# Designing an antibody Fv against a HicB family antitoxin

The target is a type II toxin-antitoxin system HicB family antitoxin from Desulfovibrionaceae.

Target sequence: MRITIQMTQESDLVWRASALELPEVEARGESPQRAAQKVQALALRRLAERLEGDDFVPVLEDIAFDMPYFEPVAER

Starting heavy and light chains, each numbered sequentially: VH: DVKLQESGGGLVQPGGSLKLSCAASGFTIDKYLMSWVRQTPEKRLEWVAYITSEEGKTYYPDTVKGRFTISRDNAKNTLYLQMNSLKEDTAMYYCARSYRNKKYGNYMDVWGAGTTVTVSS VL: DIQMTQSPSSLSASLGGKVTITCKASQDLLRFLAWYQHKPGKGPRLLIHYASRLQPGIPSRFSGSGSGRDYSFSISNLEPEDIATYYCLQNSPPSTFGGGTKLEIK

In silico complex, binder last:
């Protein structure tokens, strides 16, 4: 399962991270690393809760986190 | 045009004090994160203070905490650095403005030409 | 704090040539890294932000790349005006600079 981490700098010292595939998973931190780490932790807890609570949850073979970046485009 | 100009540098004895000024033009300093960065004689660049655009919160590395105070006067559009108990602080001091982009982060995009502080006995 | 290791500390190259400078971080920067040019008597000049995005007005012969902990900066078609010291900066608080690279053109 791949989980896409989205990142936004909301203010001078606040980053918000979220998980695209797990919409309820978001966190804020004073650095992008801290925000991403908090989201990773919350995502893993949510997946653990699904595995523990659901009758038809498939076996997870792997988990990966994608950190998207924006390729530069020609400035207009 | 957007510009920053530092002043107030000079020769000072160990234990002494100086107050640096940074005059801004072409933008209003309270809308941006503002920083002081110094270049040591060894040509290393070090952050020494910043003040946030929103609440004006101030931050310092341990090397200067308690000795340096960053402040701003929005009416004069001027940033300040009060430096006390000077010791191993000889450097060229720059002020800088940071531009924030929600996707790409916060980057020091405008710098002054610097003012020299020399601490010698 | 995030440690930045910049290499090389100095280099010499011919006009019209190409040089590459690297920065390695102690943690993932999530591409929050900038490159600066610094000439004596002037303030640093921002060239590149977010690892690879050129600032307006910066020639395309300057480029940046990288992700995670490993980042590169290159100058192609070297010109005399490129004589300077170059620094990387990681932008996560507290911000830290690489040690710098002094470029000479022979």
């Amino acid at each position: 399962m791949r989980i896409t981490i989205q990142m936004t700098q909301e203010s001078d010292l606040v980053w918000r991270a979220s998980a695209l595939e797990l919409p309820e998973v978001e966190a804020r931190g004073e650095s992008p690393q801290r925000a991403a780490q908090k989201v990773q932790a919350l995502a893993l807890r949510r997946l653990a809760e699904r595995l523990e609570g659901d009758d038809f949850v498939p076996v997870l073979e792997d988990i990966a986190f994608d950190m998207p970046y924006f390729e530069p485009v020609a400035e207009r | 045009d957007v510009k920053l100009q530092e002043s107030g540098g000079g020769l000072v004895q160990p234990g002494g004090s100086l107050k640096l000024s940074c005059a801004a033009s072409g933008f209003t300093i309270d809308k941006y994160l503002m920083s002081w960065v110094r270049q040591t004689p060894e040509k290393r660049l070090e952050w020494v203070a910043y003040i946030t655009s929103e609440e004006g919160k101030t931050y310092y590395p341990d090397t200067v905490k308690g000795r340096f105070t960053i402040s701003r006067d929005n009416a004069k559009n001027t940033l300040y650095l009060q430096m006390n108990s000077l010791k191993e602080d000889t450097a060229m001091y720059y002020c800088a403005r940071s531009y924030r982009n929600k996707k790409y982060g916060n980057y020091m995009d405008v710098w002054g030409a610097g003012t020299t502080v020399t601490v010698s006995s | 704090d995030i440690q930045m290791t910049q290499s090389p500390s100095s280099l010499s190259a011919s006009l019209g040539g190409k040089v590459t400078i690297t920065c390695k971080a102690s943690q993932d920067l999530l591409r929050f890294l900038a490159w600066y040019q610094h000439k004596p008597g002037k303030g640093p000049r921002l060239l590149i932000h977010y690892a690879s995005r050129l600032q307006p007005g910066i020639p395309s012969r300057f480029s940046g790349s990288g992700s995670g902990r490993d980042y590169s900066f290159s100058i192609s078609n070297l010109e005399p005006e490129d004589i300077a010291t170059y620094y990387c900066l990681q932008n996560s608080p507290p911000s830290t600079f690489g040690g710098g690279t002094k470029l000479e053109i022979k």

All structures and binding effects here are model predictions, not experimental findings.

## The heavy loops and their light-chain neighbours

Step 1. Heavy Arg100, in CDR-H3, forms a salt bridge with the target's Asp12, hydrogen-bonds to its Glu10 backbone and rests against its Gln9 and Ser11. Would you expect changing arginine 100 to glutamate to loosen the binder's hold?

Prediction: Yes, greatly, so the starting design remains the baseline. The variant cannot be placed reliably on the target. A negative charge beside Asp12 probably turns attraction into repulsion.

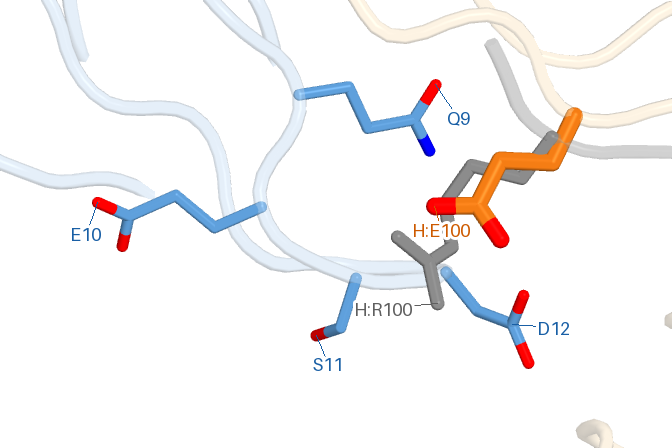
Heavy arginine 100 to glutamate near target Gln9 to Asp12, with the old side chain gray, the new one orange and target residues blue. Throughout, dashed lines are the polar contacts of just the one model drawn; the discussion ignores those that don't recur across predictions.

Step 2. In CDR-H2, heavy Thr52 touches target Asp12 and Leu13, and heavy Tyr59 touches Leu13. In CDR-L1, the light Asp28 backbone hydrogen-bonds to target Gln33, while light Phe32 lies against target Met7, Trp15 and Pro32. Is recognition compromised by changing heavy threonine 52 to valine, heavy tyrosine 59 to tryptophan, light aspartate 28 to proline and light phenylalanine 32 to serine?

Prediction: Yes, and the changes are dropped. No dependable binding arrangement emerges. Serine may leave a hydrophobic patch uncovered and proline constrains the backbone, but no single change can be blamed.

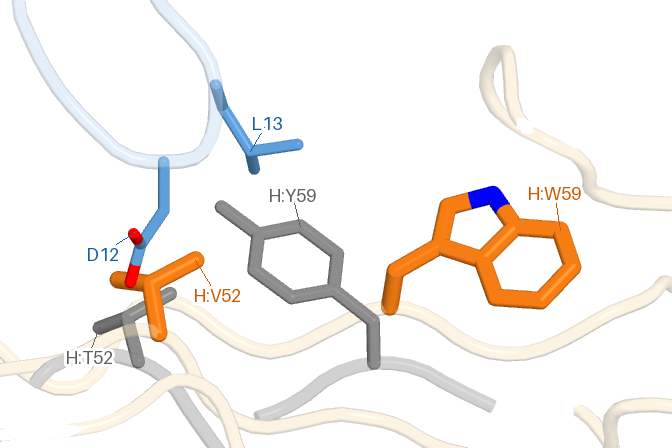
Heavy threonine 52 to valine and tyrosine 59 to tryptophan, with target Asp12 and Leu13.

Step 3. Heavy Ser53 and Arg100 both engage target Asp12, heavy Tyr59 meets target Leu13, and light Arg31 lies against target Tyr69. Does changing heavy serine 53 to aspartate, heavy tyrosine 59 to glutamine, heavy arginine 100 to glutamine and light arginine 31 to lysine make a weaker binder?

Prediction: Yes, weaker, and the baseline stays. The variant's placement is uncertain. Adding an acid near Asp12 while removing a positive charge is a plausible cause, though the changes are not separated.

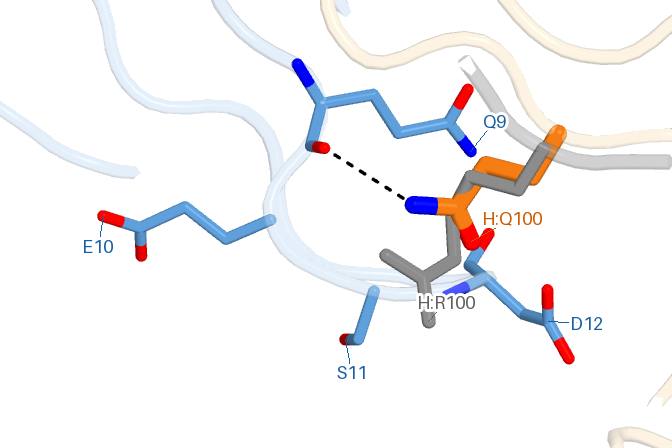
Heavy arginine 100 to glutamine, with target Gln9, Glu10, Ser11 and Asp12.

Step 4. Heavy Tyr50, in CDR-H2, leans on target Leu13. Weaker or stronger: the binder with heavy tyrosine 50 changed to aspartate?

Prediction: Neither, and the change is not kept. Asp50 makes no lasting target contact. Heavy Arg100 loses its salt bridge but gains a hydrogen bond to the target's Gln9 backbone. Heavy Thr52 leaves target Leu13, and light Tyr50 leaves target Tyr69. The heavy Tyr50 ring appears dispensable.

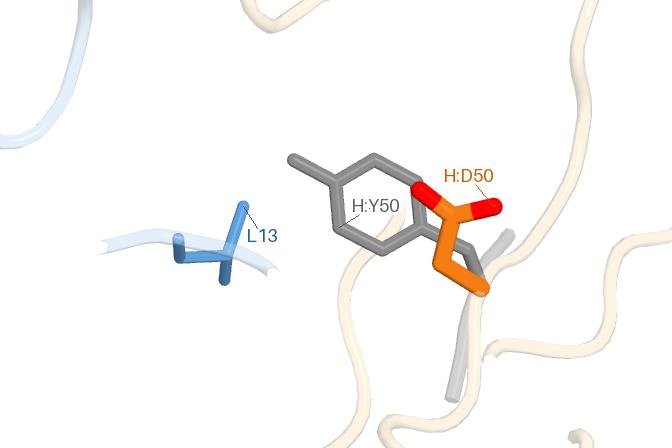
Heavy tyrosine 50 to aspartate, with target Leu13.

Step 5. Heavy Leu33, in CDR-H1, touches target Asp12. Light Leu30 covers target Pro32 and Met67, light Phe32 covers target Met7, Trp15 and Pro32, and light Tyr50 meets target Tyr69 and Phe70. Would you expect a looser hold after changing heavy leucine 33 to glutamine, light leucine 30 to arginine, light phenylalanine 32 to asparagine and light tyrosine 50 to phenylalanine?

Prediction: Yes, much looser, and the set is discarded. The model finds no convincing fit. Polar side chains probably suit the target's hydrophobic patch poorly, although the heavy-chain change could also be responsible.

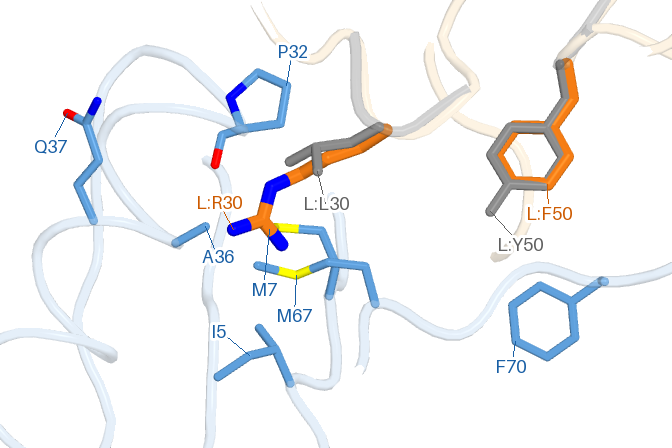
Light leucine 30 to arginine and tyrosine 50 to phenylalanine, overlaid on the baseline's pose, with target residues including Met7, Pro32, Met67 and Phe70.

Step 6. Does changing heavy tyrosine 50 to glutamine, at its contact with target Leu13, compromise recognition?

Prediction: No, recognition is about the same, and the baseline stands. Gln50 has no consistent contact with the target, and light Tyr50 again parts from target Tyr69. A neutral replacement fares like the acidic one, again suggesting that the ring contributes little.

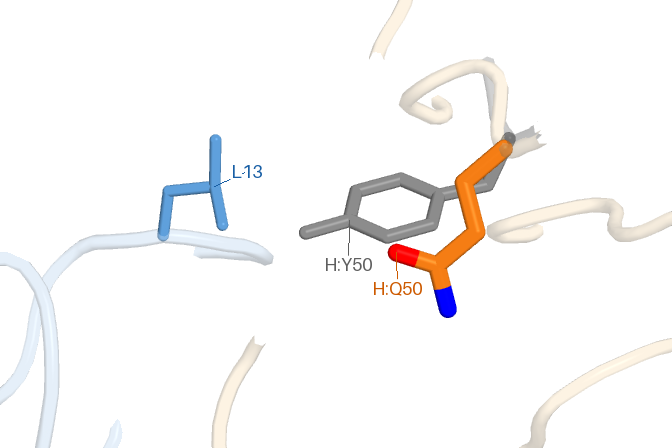
Heavy tyrosine 50 to glutamine, with target Leu13.

Step 7. Heavy Arg100 reaches along the target from Gln9 to Asp12. Does changing arginine 100 to asparagine make a weaker binder?

Prediction: Yes, weaker, so arginine stays. No trustworthy complex is modelled. The shorter, neutral amide cannot form the salt bridge, and apparently nothing in this variant compensates.

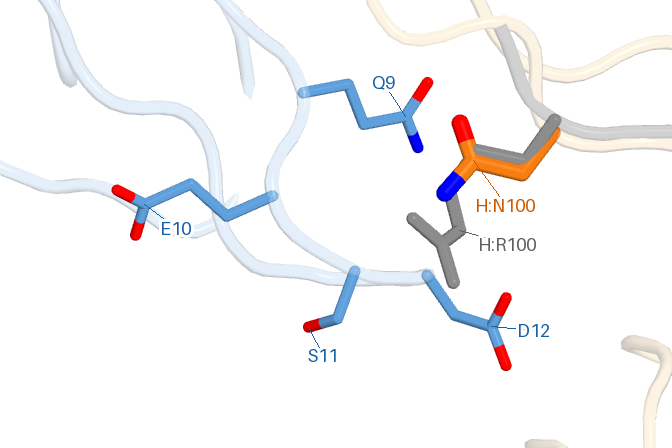
Heavy arginine 100 to asparagine, with target Gln9 to Asp12.

Step 8. Heavy Arg100 pairs with target Asp12, light Arg31 touches target Tyr69, light Tyr50 touches target Tyr69 and Phe70, and light Pro93 meets target Leu13. Weaker or stronger: the binder with heavy arginine 100 changed to tyrosine, light arginine 31 to asparagine, light tyrosine 50 to glutamate and light proline 93 to tyrosine?

Prediction: Much weaker, and none is retained. The binding position is unresolved. Losing both a salt bridge and aromatic packing may explain this, but the individual contributions are unknown.

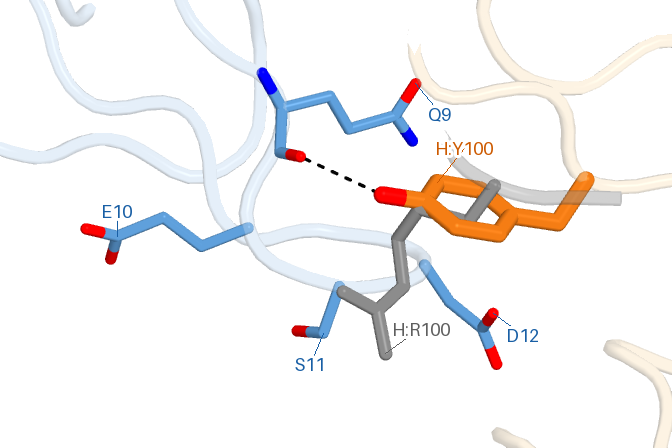
Heavy arginine 100 to tyrosine, with target Gln9 to Asp12.

Step 9. Heavy Leu33 sits against target Asp12. Would you expect changing leucine 33 to histidine to loosen the hold?

Prediction: Yes, sharply, and leucine stays. The variant settles into no clear position. One modest contact hardly explains so large a loss. Perhaps leucine also supports neighbouring loops in a way that a polar ring cannot.

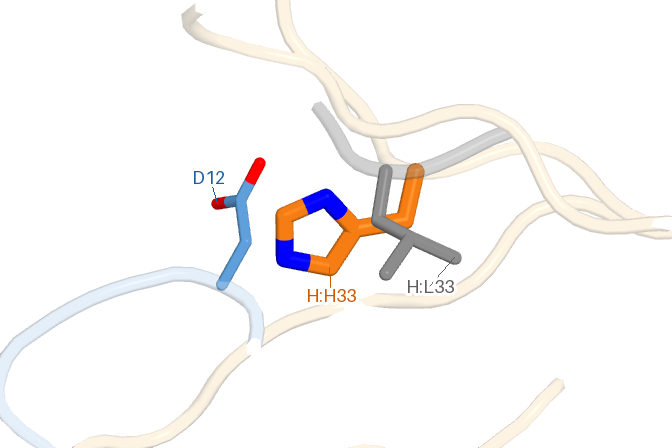
Heavy leucine 33 to histidine, with target Asp12.

## CDR-L3 and the target's short helix

Step 10. Light Ser92 rests on target Pro32 and hydrogen-bonds to target Gln33. Does changing serine 92 to alanine compromise recognition?

Prediction: No, it is essentially unaffected, and the change is not adopted. Ala92 only grazes target Ser31 and Gln33. Heavy Arg100 loses its bond to the target's Glu10 backbone, and light Tyr50 its contact with target Tyr69. The serine hydroxyl seems to add little, perhaps because water can replace it.

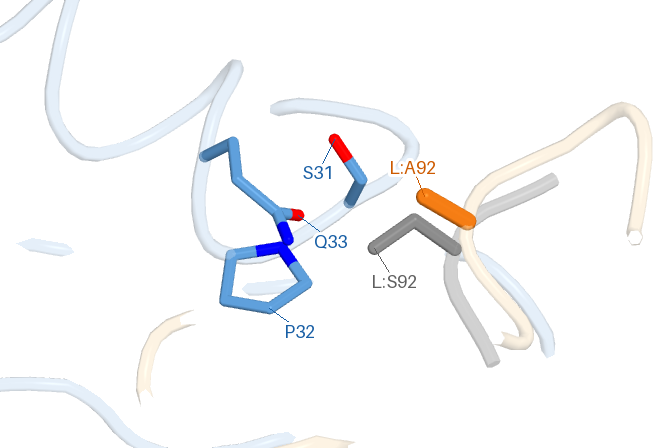
Light serine 92 to alanine, with target Ser31, Pro32 and Gln33.

## CDR-H2 and the target's Asp12–Leu13 loop

Step 11. Heavy Thr52 touches target Asp12 and Leu13. Does changing threonine 52 to aspartate make a weaker binder?

Prediction: No, binding is about unchanged, and threonine is retained. Asp52 still touches Asp12 but not Leu13, and light Tyr50 slips off target Tyr69. The contacts do not explain why neighbouring acids are tolerated here.

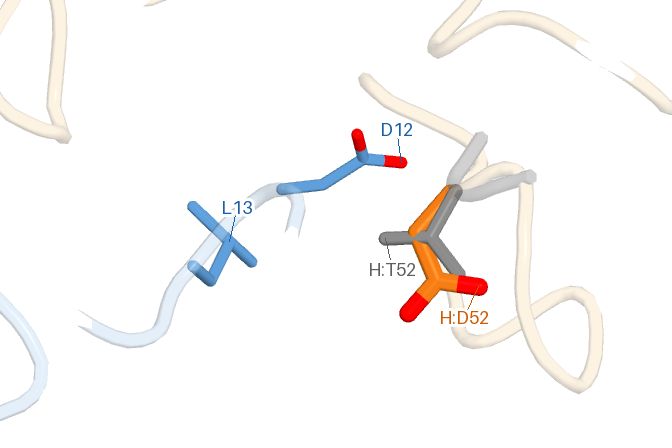
Heavy threonine 52 to aspartate, with target Asp12 and Leu13.

Step 12. Weaker or stronger: the binder with heavy tyrosine 50, which lies against target Leu13, changed to serine?

Prediction: Stronger, and this becomes the baseline. Ser50 has no persistent target contact, light Ser92 stops packing against target Pro32, and light Pro93 leaves target Leu13. These losses cannot explain the gain. Since aspartate and glutamine give no benefit, serine's particularly small size may matter.

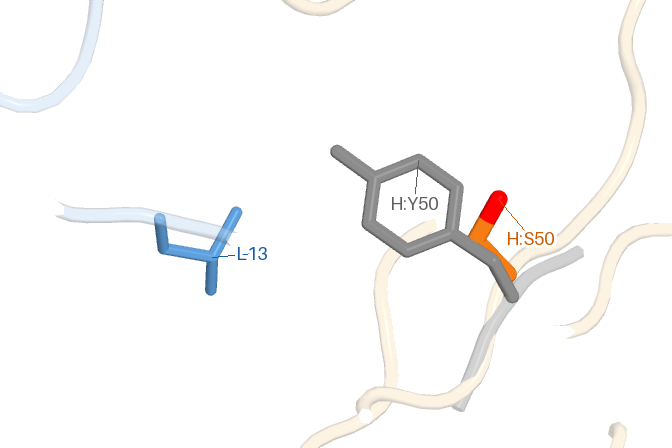
Heavy tyrosine 50 to serine, with target Leu13.

Step 13. In the new baseline, heavy Thr52 still meets target Asp12 and Leu13. Would you expect changing threonine 52 to histidine to loosen the hold?

Prediction: Yes, it loosens, and the change is dropped. His52 touches the same residues, and light Arg53 even gains a salt bridge with target Glu75. The ring may fit less comfortably than the smaller threonine or aspartate, though the contacts do not show why.

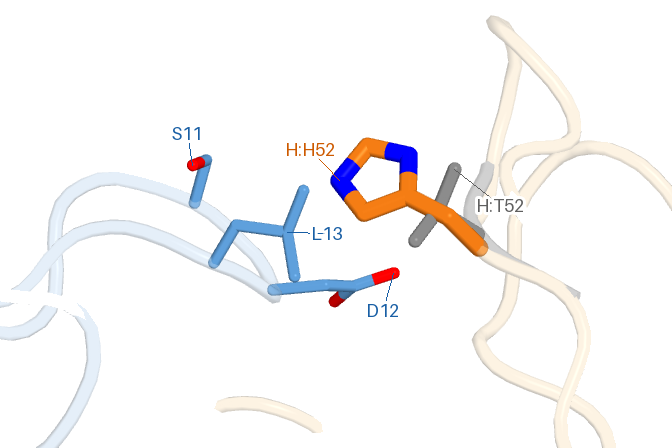
Heavy threonine 52 to histidine, with target Ser11, Asp12 and Leu13.

## CDR-H3 and the surrounding loops

Step 14. Heavy Lys57 touches target Leu13, and heavy Arg100 engages target Gln9 to Asp12. Light Arg31 touches target Tyr69 and now forms a salt bridge with target Glu71, while light Phe32 covers target Met7, Trp15 and Pro32. Is recognition compromised by changing heavy lysine 57 to arginine, heavy arginine 100 to serine, light arginine 31 to serine and light phenylalanine 32 to tyrosine?

Prediction: No, recognition improves, and the whole set enters the baseline. The binder shifts on the target. Heavy Ser100 hydrogen-bonds to target Asp12, and heavy Arg57 to that residue's backbone. Light Tyr32 covers target Trp15 and Pro32, while light Ser31 only brushes target Tyr69.

Elsewhere, heavy Tyr59 reaches target Glu30, heavy Tyr104 bonds to the target's Glu71 backbone, and heavy Thr52 leaves target Leu13. The backbone of heavy Asn101 bonds to target Gln9, as that of heavy Asn106 lets go. The new hydrogen bonds may outweigh the lost salt bridges, but no change can be credited alone.

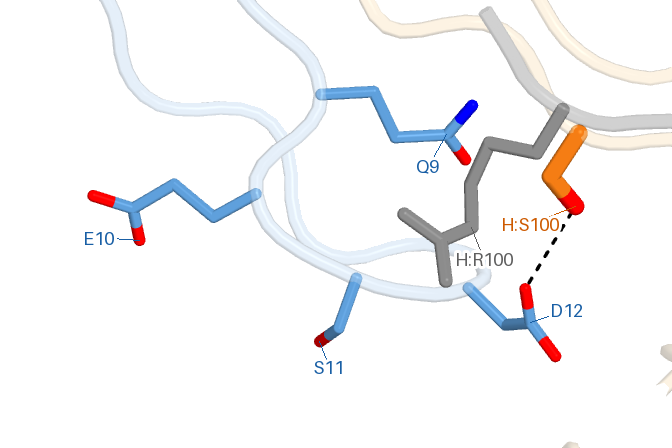
Heavy arginine 100 to serine, with target Gln9 to Asp12.

Step 15. Heavy Tyr104 lies against target Phe70 and Pro72 and hydrogen-bonds to the target's Glu71 backbone. Does changing tyrosine 104 to isoleucine make a weaker binder?

Prediction: Yes, far weaker, so tyrosine stays. Ile104 keeps only the Phe70 contact, and heavy Ser100 and Asn101 lose their bonds to target Asp12 and Gln9. Light Arg53 trades its bond to the target's Val73 backbone for bonds at Phe70 and Glu71. Tyrosine's flat ring and hydroxyl probably steady CDR-H3 in a way that a branched aliphatic side chain cannot.

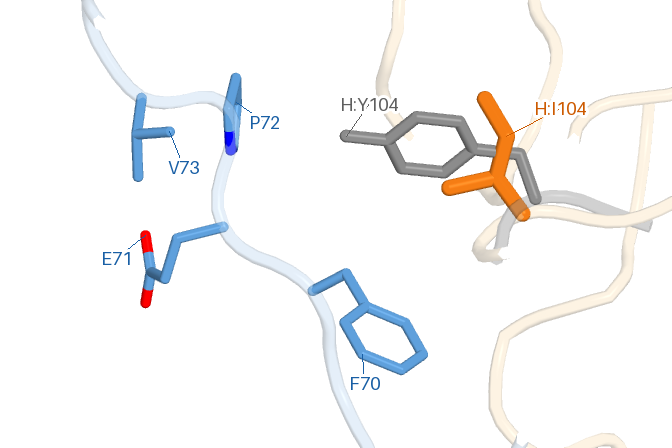
Heavy tyrosine 104 to isoleucine, with target Phe70, Glu71, Pro72 and Val73.

## The interface as a whole

The best design comes from step 14 and carries heavy Ser50, Arg57 and Ser100 with light Ser31 and Tyr32. It is predicted to bind far better than the start, with moderate confidence in the modelled interface.

Final sequences: VH: DVKLQESGGGLVQPGGSLKLSCAASGFTIDKYLMSWVRQTPEKRLEWVASITSEEGRTYYPDTVKGRFTISRDNAKNTLYLQMNSLKEDTAMYYCARSYSNKKYGNYMDVWGAGTTVTVSS VL: DIQMTQSPSSLSASLGGKVTITCKASQDLLSYLAWYQHKPGKGPRLLIHYASRLQPGIPSRFSGSGSGRDYSFSISNLEPEDIATYYCLQNSPPSTFGGGTKLEIK

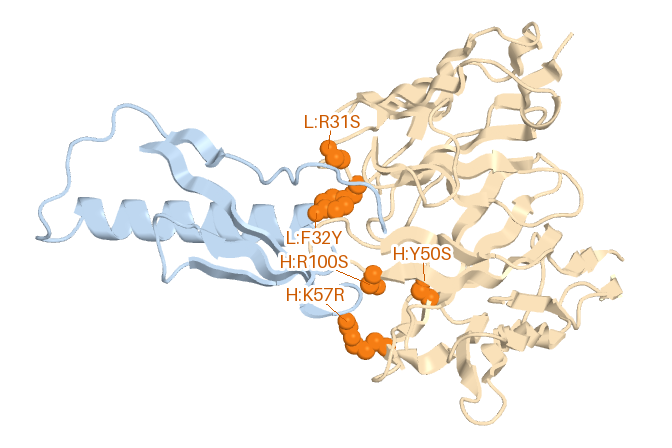
The final complex, with the target pale blue, the binder pale orange and side chains that differ from the start as orange spheres.

What does this target want from a binder? The predictions favor hydrogen-bond donors around its Asp12, supplied by heavy Ser53, Arg57 and Ser100, and backbone bonds from heavy Asn101 and Lys102 to its Gln9. A positive charge at heavy 100 is not essential, although serine is tested there only alongside other changes.

They also favor hydrophobic and aromatic cover. Light Leu30 and Tyr32 cover the target's Trp15, Pro32 and Met67, and heavy Tyr59 and light Pro93 meet its Leu13. Heavy Tyr104 and light Tyr50 hold the target's Tyr69 to Pro72 stretch, with light Arg53 pairing with its Glu75. Of these, only heavy Tyr104 is tested alone.

The predictions prefer serine at heavy 50, a compact side chain at heavy 52 and leucine at heavy 33. They disfavor glutamate or asparagine at heavy 100, histidine at heavy 33 or 52, and isoleucine at heavy 104. Less certainly, they argue against replacing the ring at light 32 with a small polar side chain.